# Tuning an antibody against an FtsK gamma domain

The target was a bacterial FtsK gamma domain-containing protein: MEVSMHEALEPPLSHDETYGRAVAIVLGRREASVSLVQRHLRLGYRATCALFERMQAEGLVAPATGKAKEWVLIREPHE

The starting antibody Fv, numbered sequentially along each chain, was: VH: QVQLQQPGAELVKPGTSMKLSCKASGYNITSDYMHWVKQRPGQGLEWIGMILQKYGFIKYNENFKSKATLTVDKSSSTAYMQFSSLTSEDSAVYYCVRVPFGGSKGPPAEVYWGQGTTLTVSS VL: DIVLTQSPASLAVSLGQRATISCRASESVIFNGNNLLHWYQQKPGQPPKLLIFRASNLQSGIPVRFSGSGSRTDFTLTINPVEADDVATYYCHQTSSRPYTFGSGTKLEIK

All structures and binding effects here came from computation and have not been tested experimentally.

## Variant 1

VH took Y to S at position 33 and Y to L at 55, while VL took F to R at 31 and S to R at 97. The set was predicted to be severely damaging, and no reliable binding mode emerged.

VH Y55 had rested against target helix residues Y19, G20 and V23 and hydrogen-bonded to E58, a bond leucine cannot make. Both VL arginines replaced neighbors of target R30, possibly inviting repulsion.

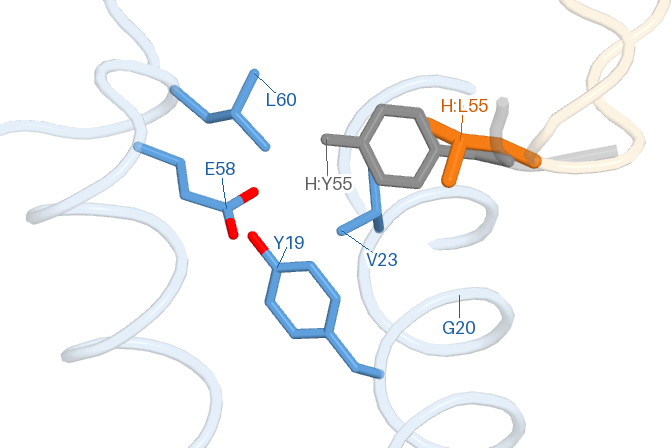
VH Y to L at 55 near target Y19, G20, V23 and E58, with the old side chain gray, the new orange and the target blue. These views use one predicted model apiece and draw its polar contacts as dashes; the text follows the consensus of the predictions, so the two can differ.

## Variant 2

With F to Y at VH position 57 and H to F at VL 38, the antibody was expected to be a weaker binder.

VH F57 had covered target A24, L27 and G28, a nonpolar patch that might not welcome a hydroxyl. VL H38 had hydrogen-bonded to the target H78 backbone, which a phenyl ring cannot do. The new pose was too uncertain to test either explanation.

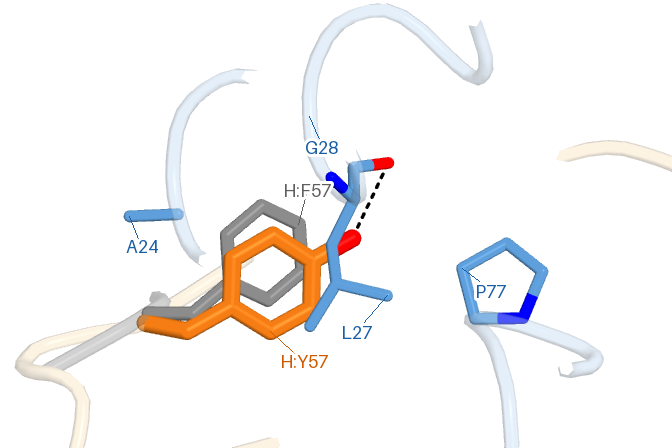
VH F to Y at 57 beside target A24, L27 and G28.

## Variant 3

Two CDR substitutions in VH, F to W at position 57 and F to D at 101, were predicted to bind much more weakly.

VH F101 had sat against target L27 and L60, an unfriendly setting for a charge, and tryptophan may have crowded the neighboring helix. The variant could not be placed reliably.

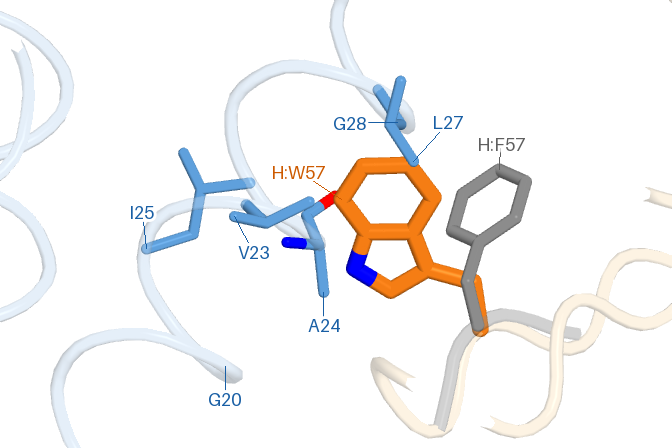
VH F to W at 57, overlaid on the earlier pose, near target A24, L27 and G28.

## Variant 4

In VL, F to W at position 31 and F to I at 53 were predicted to be tolerated, and the working design stayed unchanged.

The larger CDR-L1 ring kept its contact with target R30 and also reached L73 and R75. Meanwhile, the framework isoleucine only grazed target P77, where phenylalanine had fitted closely. Gains and losses may have cancelled.

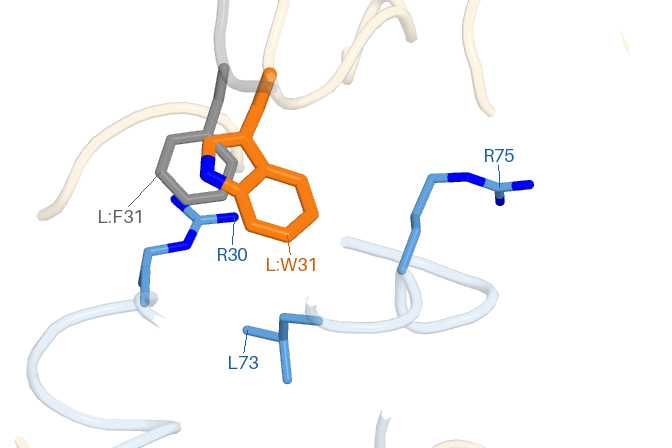
VL F to W at 31 with target R30, L73 and R75.

## Variant 5

VH received Y to W at position 55 and G to S at 103. The modelled interface deteriorated, leaving no dependable pose.

Tryptophan lacks the hydroxyl that suited target E58. VH G103 had made no stable contact, although replacing it could have stiffened CDR-H3.

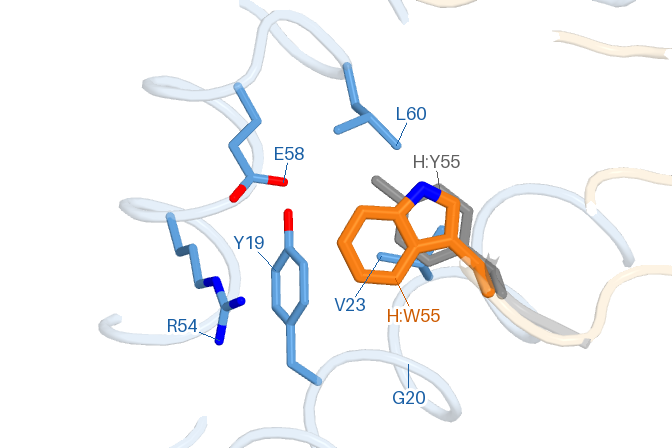
VH Y to W at 55 near target Y19, G20, V23 and E58.

## Variant 6

Y to V at VH position 33, together with L to N at VH 52, was expected to give a far weaker binder.

Both original residues had only brushed target L27, and the new pose was unresolved, so the contacts explained little. These side chains may have supported the surrounding loops.

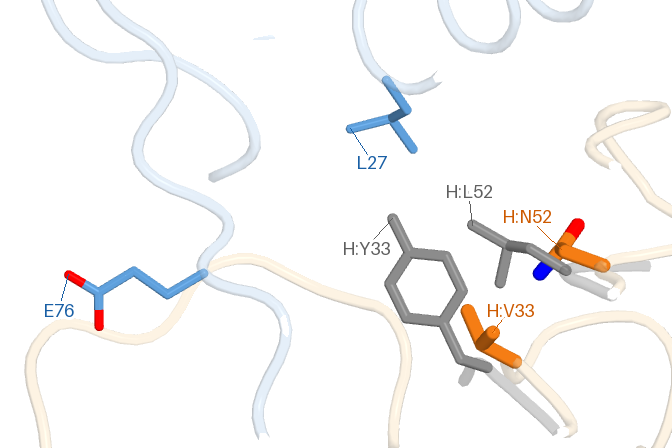
VH Y to V at 33 and L to N at 52, with target L27 and E76.

## Variant 7

In CDR-H3 of VH, F to Y at position 101 and S to K at 104 were predicted to be advantageous. This became the working design.

VH Y101 gave up close contact with target L27 but kept L60 and gained a hydrogen bond to E58. Tyrosine plausibly suited this boundary between nonpolar and polar surface. VH K104 found no lasting partner, though its contribution was not isolated.

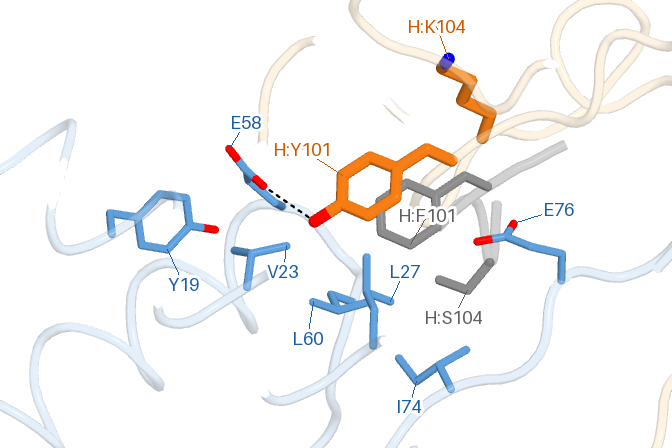
VH F to Y at 101 and S to K at 104, with target L27, E58, L60 and I74.

## Variant 8

F to W at VH position 57 was paired with L to F at VL 36. The pair was predicted to be highly damaging.

VH F57 had lain against target L27 and G28, while VL L36 had skimmed R30. As in variant 3, no trustworthy pose remained, hinting that tryptophan was too bulky here, although it was never tried alone.

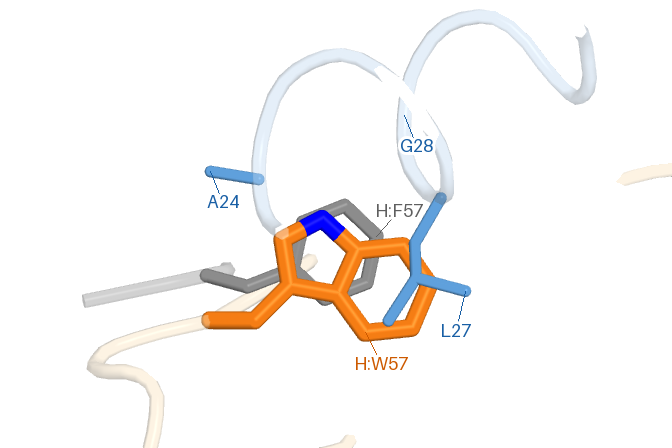
VH F to W at 57 beside target A24, L27 and G28.

## Variant 9

This variant combined Y to F at position 33 and P to D at 107 in VH with L to E at 36 and Y to K at 100 in VL. It was predicted to bind more tightly and was carried forward.

VL K100 formed a salt bridge with target E76, as did VL R98, suggesting that positive charge suited the acidic tail. VH F33 stayed against target L27, and neither new acid made steady contact. VH Y101 switched its hydrogen bond from target E58 to Y19, VH Y55 lost its bond to E58, and VH G103 gained a backbone bond with target G59.

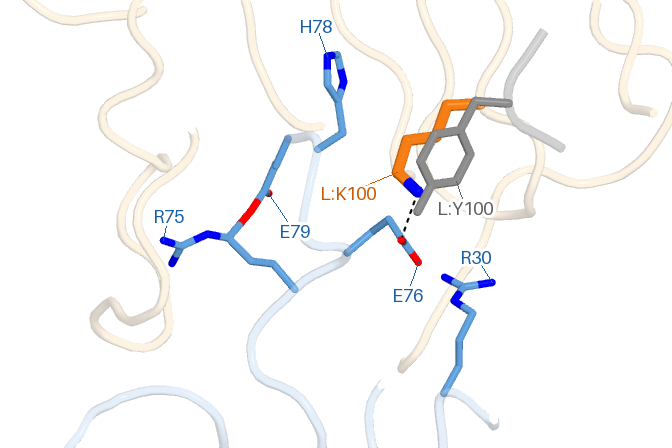
VL Y to K at 100 near target E76, H78 and E79.

## Variant 10

VH took K to L at position 59, P to G at 100 and Y to F at 101, and VL took K to R at 100. The modelled interface deteriorated sharply.

Without its hydroxyl, VH F101 could not bond to target Y19. VL R100 met target P77 and H78 instead of bridging to E76. The backbone bond to target G59 also vanished, perhaps because the new glycine loosened CDR-H3.

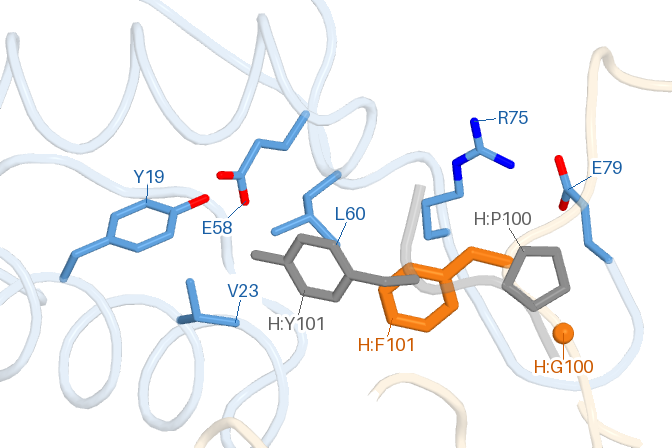
VH Y to F at 101 and P to G at 100, with target Y19, L60 and R75.

## Variant 11

A to Y at VH position 109 and K to Y at VL 100 were expected to make a weaker binder.

The restored VL tyrosine hydrogen-bonded to target E76 but could not supply lysine's charge. VH Y109 made no stable contact, and the backbone bond to target G59 disappeared, so either substitution could have been responsible.

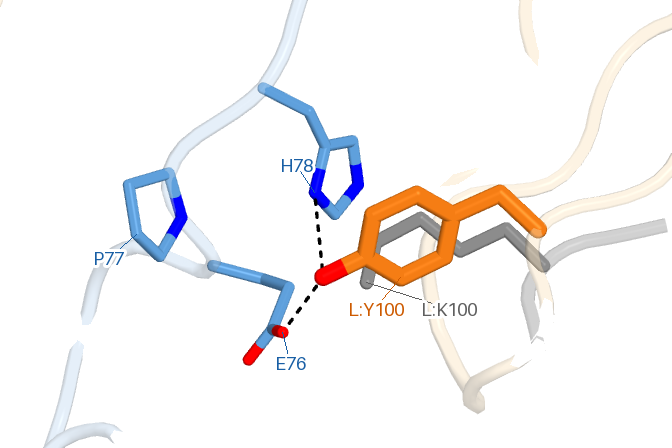
VL K to Y at 100 beside target E76, P77 and H78.

## Variant 12

The substitutions were Y to Q at position 101, K to Y at 105 and D to E at 107 in VH, plus N to F at VL 32. Predicted binding was far weaker, with no credible pose.

Glutamine probably could not replace the ring of VH Y101 against target V23, E58 and L60. Phenylalanine also removed the amide of VL N32, which had bonded to the target L73 backbone.

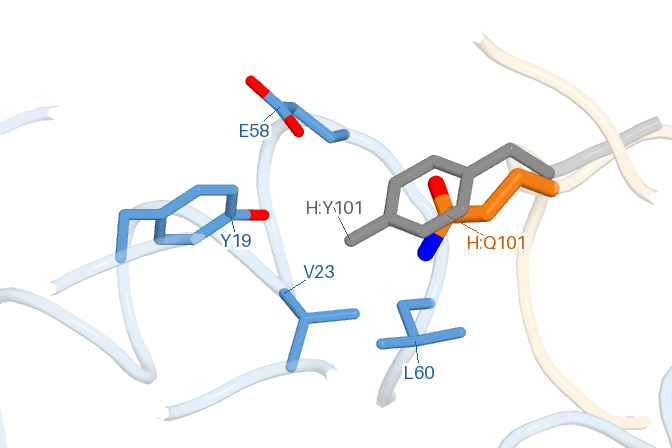
VH Y to Q at 101, overlaid on the earlier pose, near target Y19, V23, E58 and L60.

## Variant 13

With V to H at VH position 111 and E to R at VL 36, the modelled interface improved, giving a new working design.

VL E36 had lacked a steady partner, whereas arginine formed salt bridges with target E76 and E79. VH H111 hydrogen-bonded to the target E79 backbone, where valine had offered only nonpolar contact. VL R98 and K100 lost their bridges to E76, so the charge pairing had effectively moved to CDR-L1.

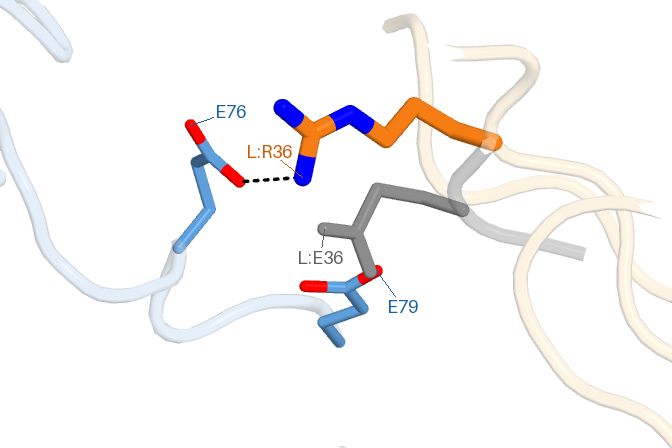
VL E to R at 36 with target E76 and E79.

## Variant 14

G to Q at VH position 103 and P to Y at VH 108 were predicted to be roughly neutral and were not kept.

VH Q103 preserved the backbone bond with target G59 and added contact with I74 and E76, while VH Y108 stayed peripheral. VH G102 and A109 lost their hold on target R75, possibly offsetting the gain.

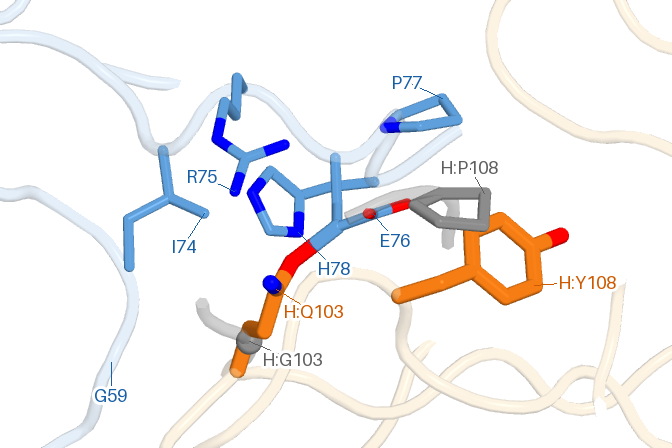
VH G to Q at 103 and P to Y at 108, with target G59, I74, R75 and E76.

## Variant 15

VH received Y to D at position 55 and A to H at 109, and VL received H to D at 38 and T to V at 95. The result was expected to be a much weaker binder.

VH D55 still touched target G20 and V23 but lost Y19 and the bond to E58. VL D38 no longer contacted target E79. Both aspartates may have been repelled by these glutamates. VH H109 left target R75, and VL V95 traded a backbone bond to target R30 for one to H78.

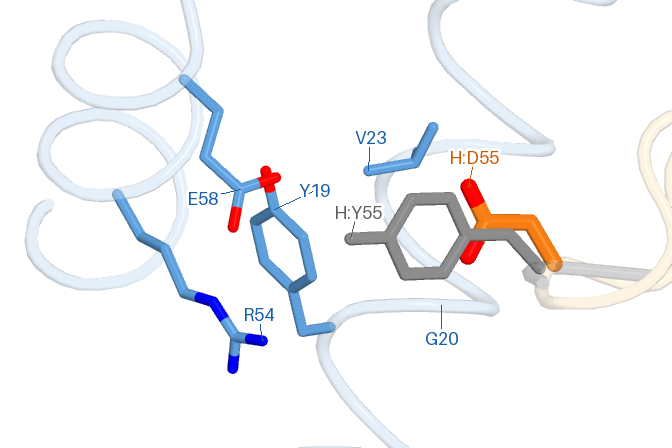
VH Y to D at 55 near target Y19, G20, V23 and E58.

## Variant 16

In VH, G to Q at position 103 and H to V at 111 were predicted to bind more weakly.

Valine could not keep histidine's bond to the target E79 backbone, and VH contacts with target R75 and H78 were lost. Since VH Q103 had been tolerated in variant 14, losing the histidine was the likelier cause, though this was not proven.

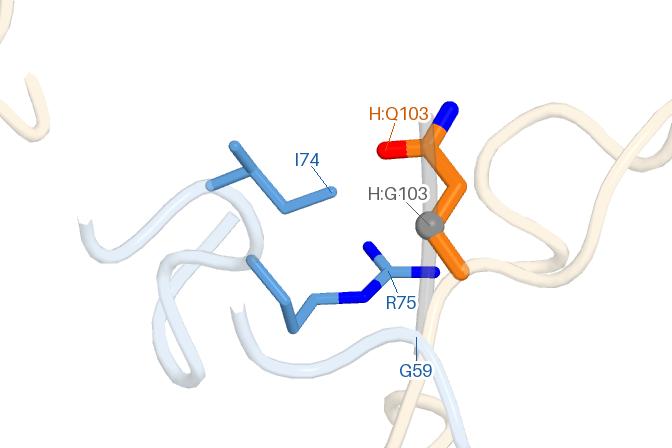
VH G to Q at 103 with target G59, I74 and R75.

## What the predictions favored

Variant 13 was the best overall, predicted to bind far more tightly than the start, with moderate confidence in its interface. It carried F33, Y101, K104, D107 and H111 in VH, and R36 and K100 in VL.

Its sequence was: VH: QVQLQQPGAELVKPGTSMKLSCKASGYNITSDFMHWVKQRPGQGLEWIGMILQKYGFIKYNENFKSKATLTVDKSSSTAYMQFSSLTSEDSAVYYCVRVPYGGKKGDPAEHYWGQGTTLTVSS VL: DIVLTQSPASLAVSLGQRATISCRASESVIFNGNNRLHWYQQKPGQPPKLLIFRASNLQSGIPVRFSGSGSRTDFTLTINPVEADDVATYYCHQTSSRPKTFGSGTKLEIK

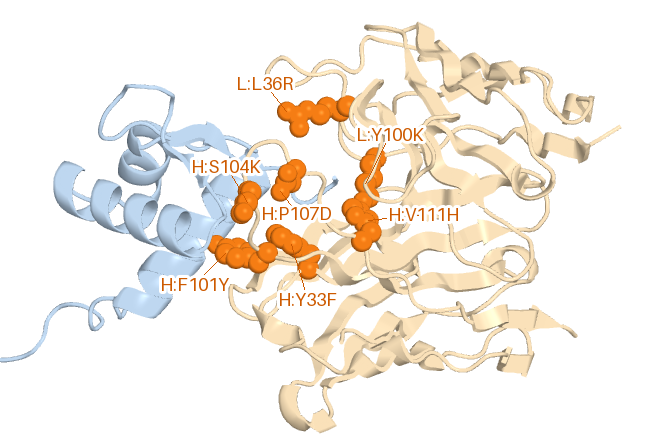
The final complex, with the target pale blue, the antibody pale orange and substituted side chains as orange spheres.

Because substitutions came in groups, individual preferences were inferences. Against the target's helical face and nearby L60, the predictions favored aromatic VH residues: phenylalanine at 33 and 57 over L27, and tyrosine at 55 and 101, whose hydroxyls reached E58 and Y19.

At the target's acidic tail, they favored a positive charge at VL 36 for E76 and E79, with hydrogen-bond donors at VH 111 and VL 100 for the backbone. VL R98 bonded to the backbone of target L27 and G28, while backbone bonds tied CDR-H3 to target G59 and R75, and CDR-L3 to R30.

The predictions argued against tryptophan at VH 55 or 57, small side chains at VH 33, nonaromatic residues at VH 55 or 101, and acids facing the target's glutamates.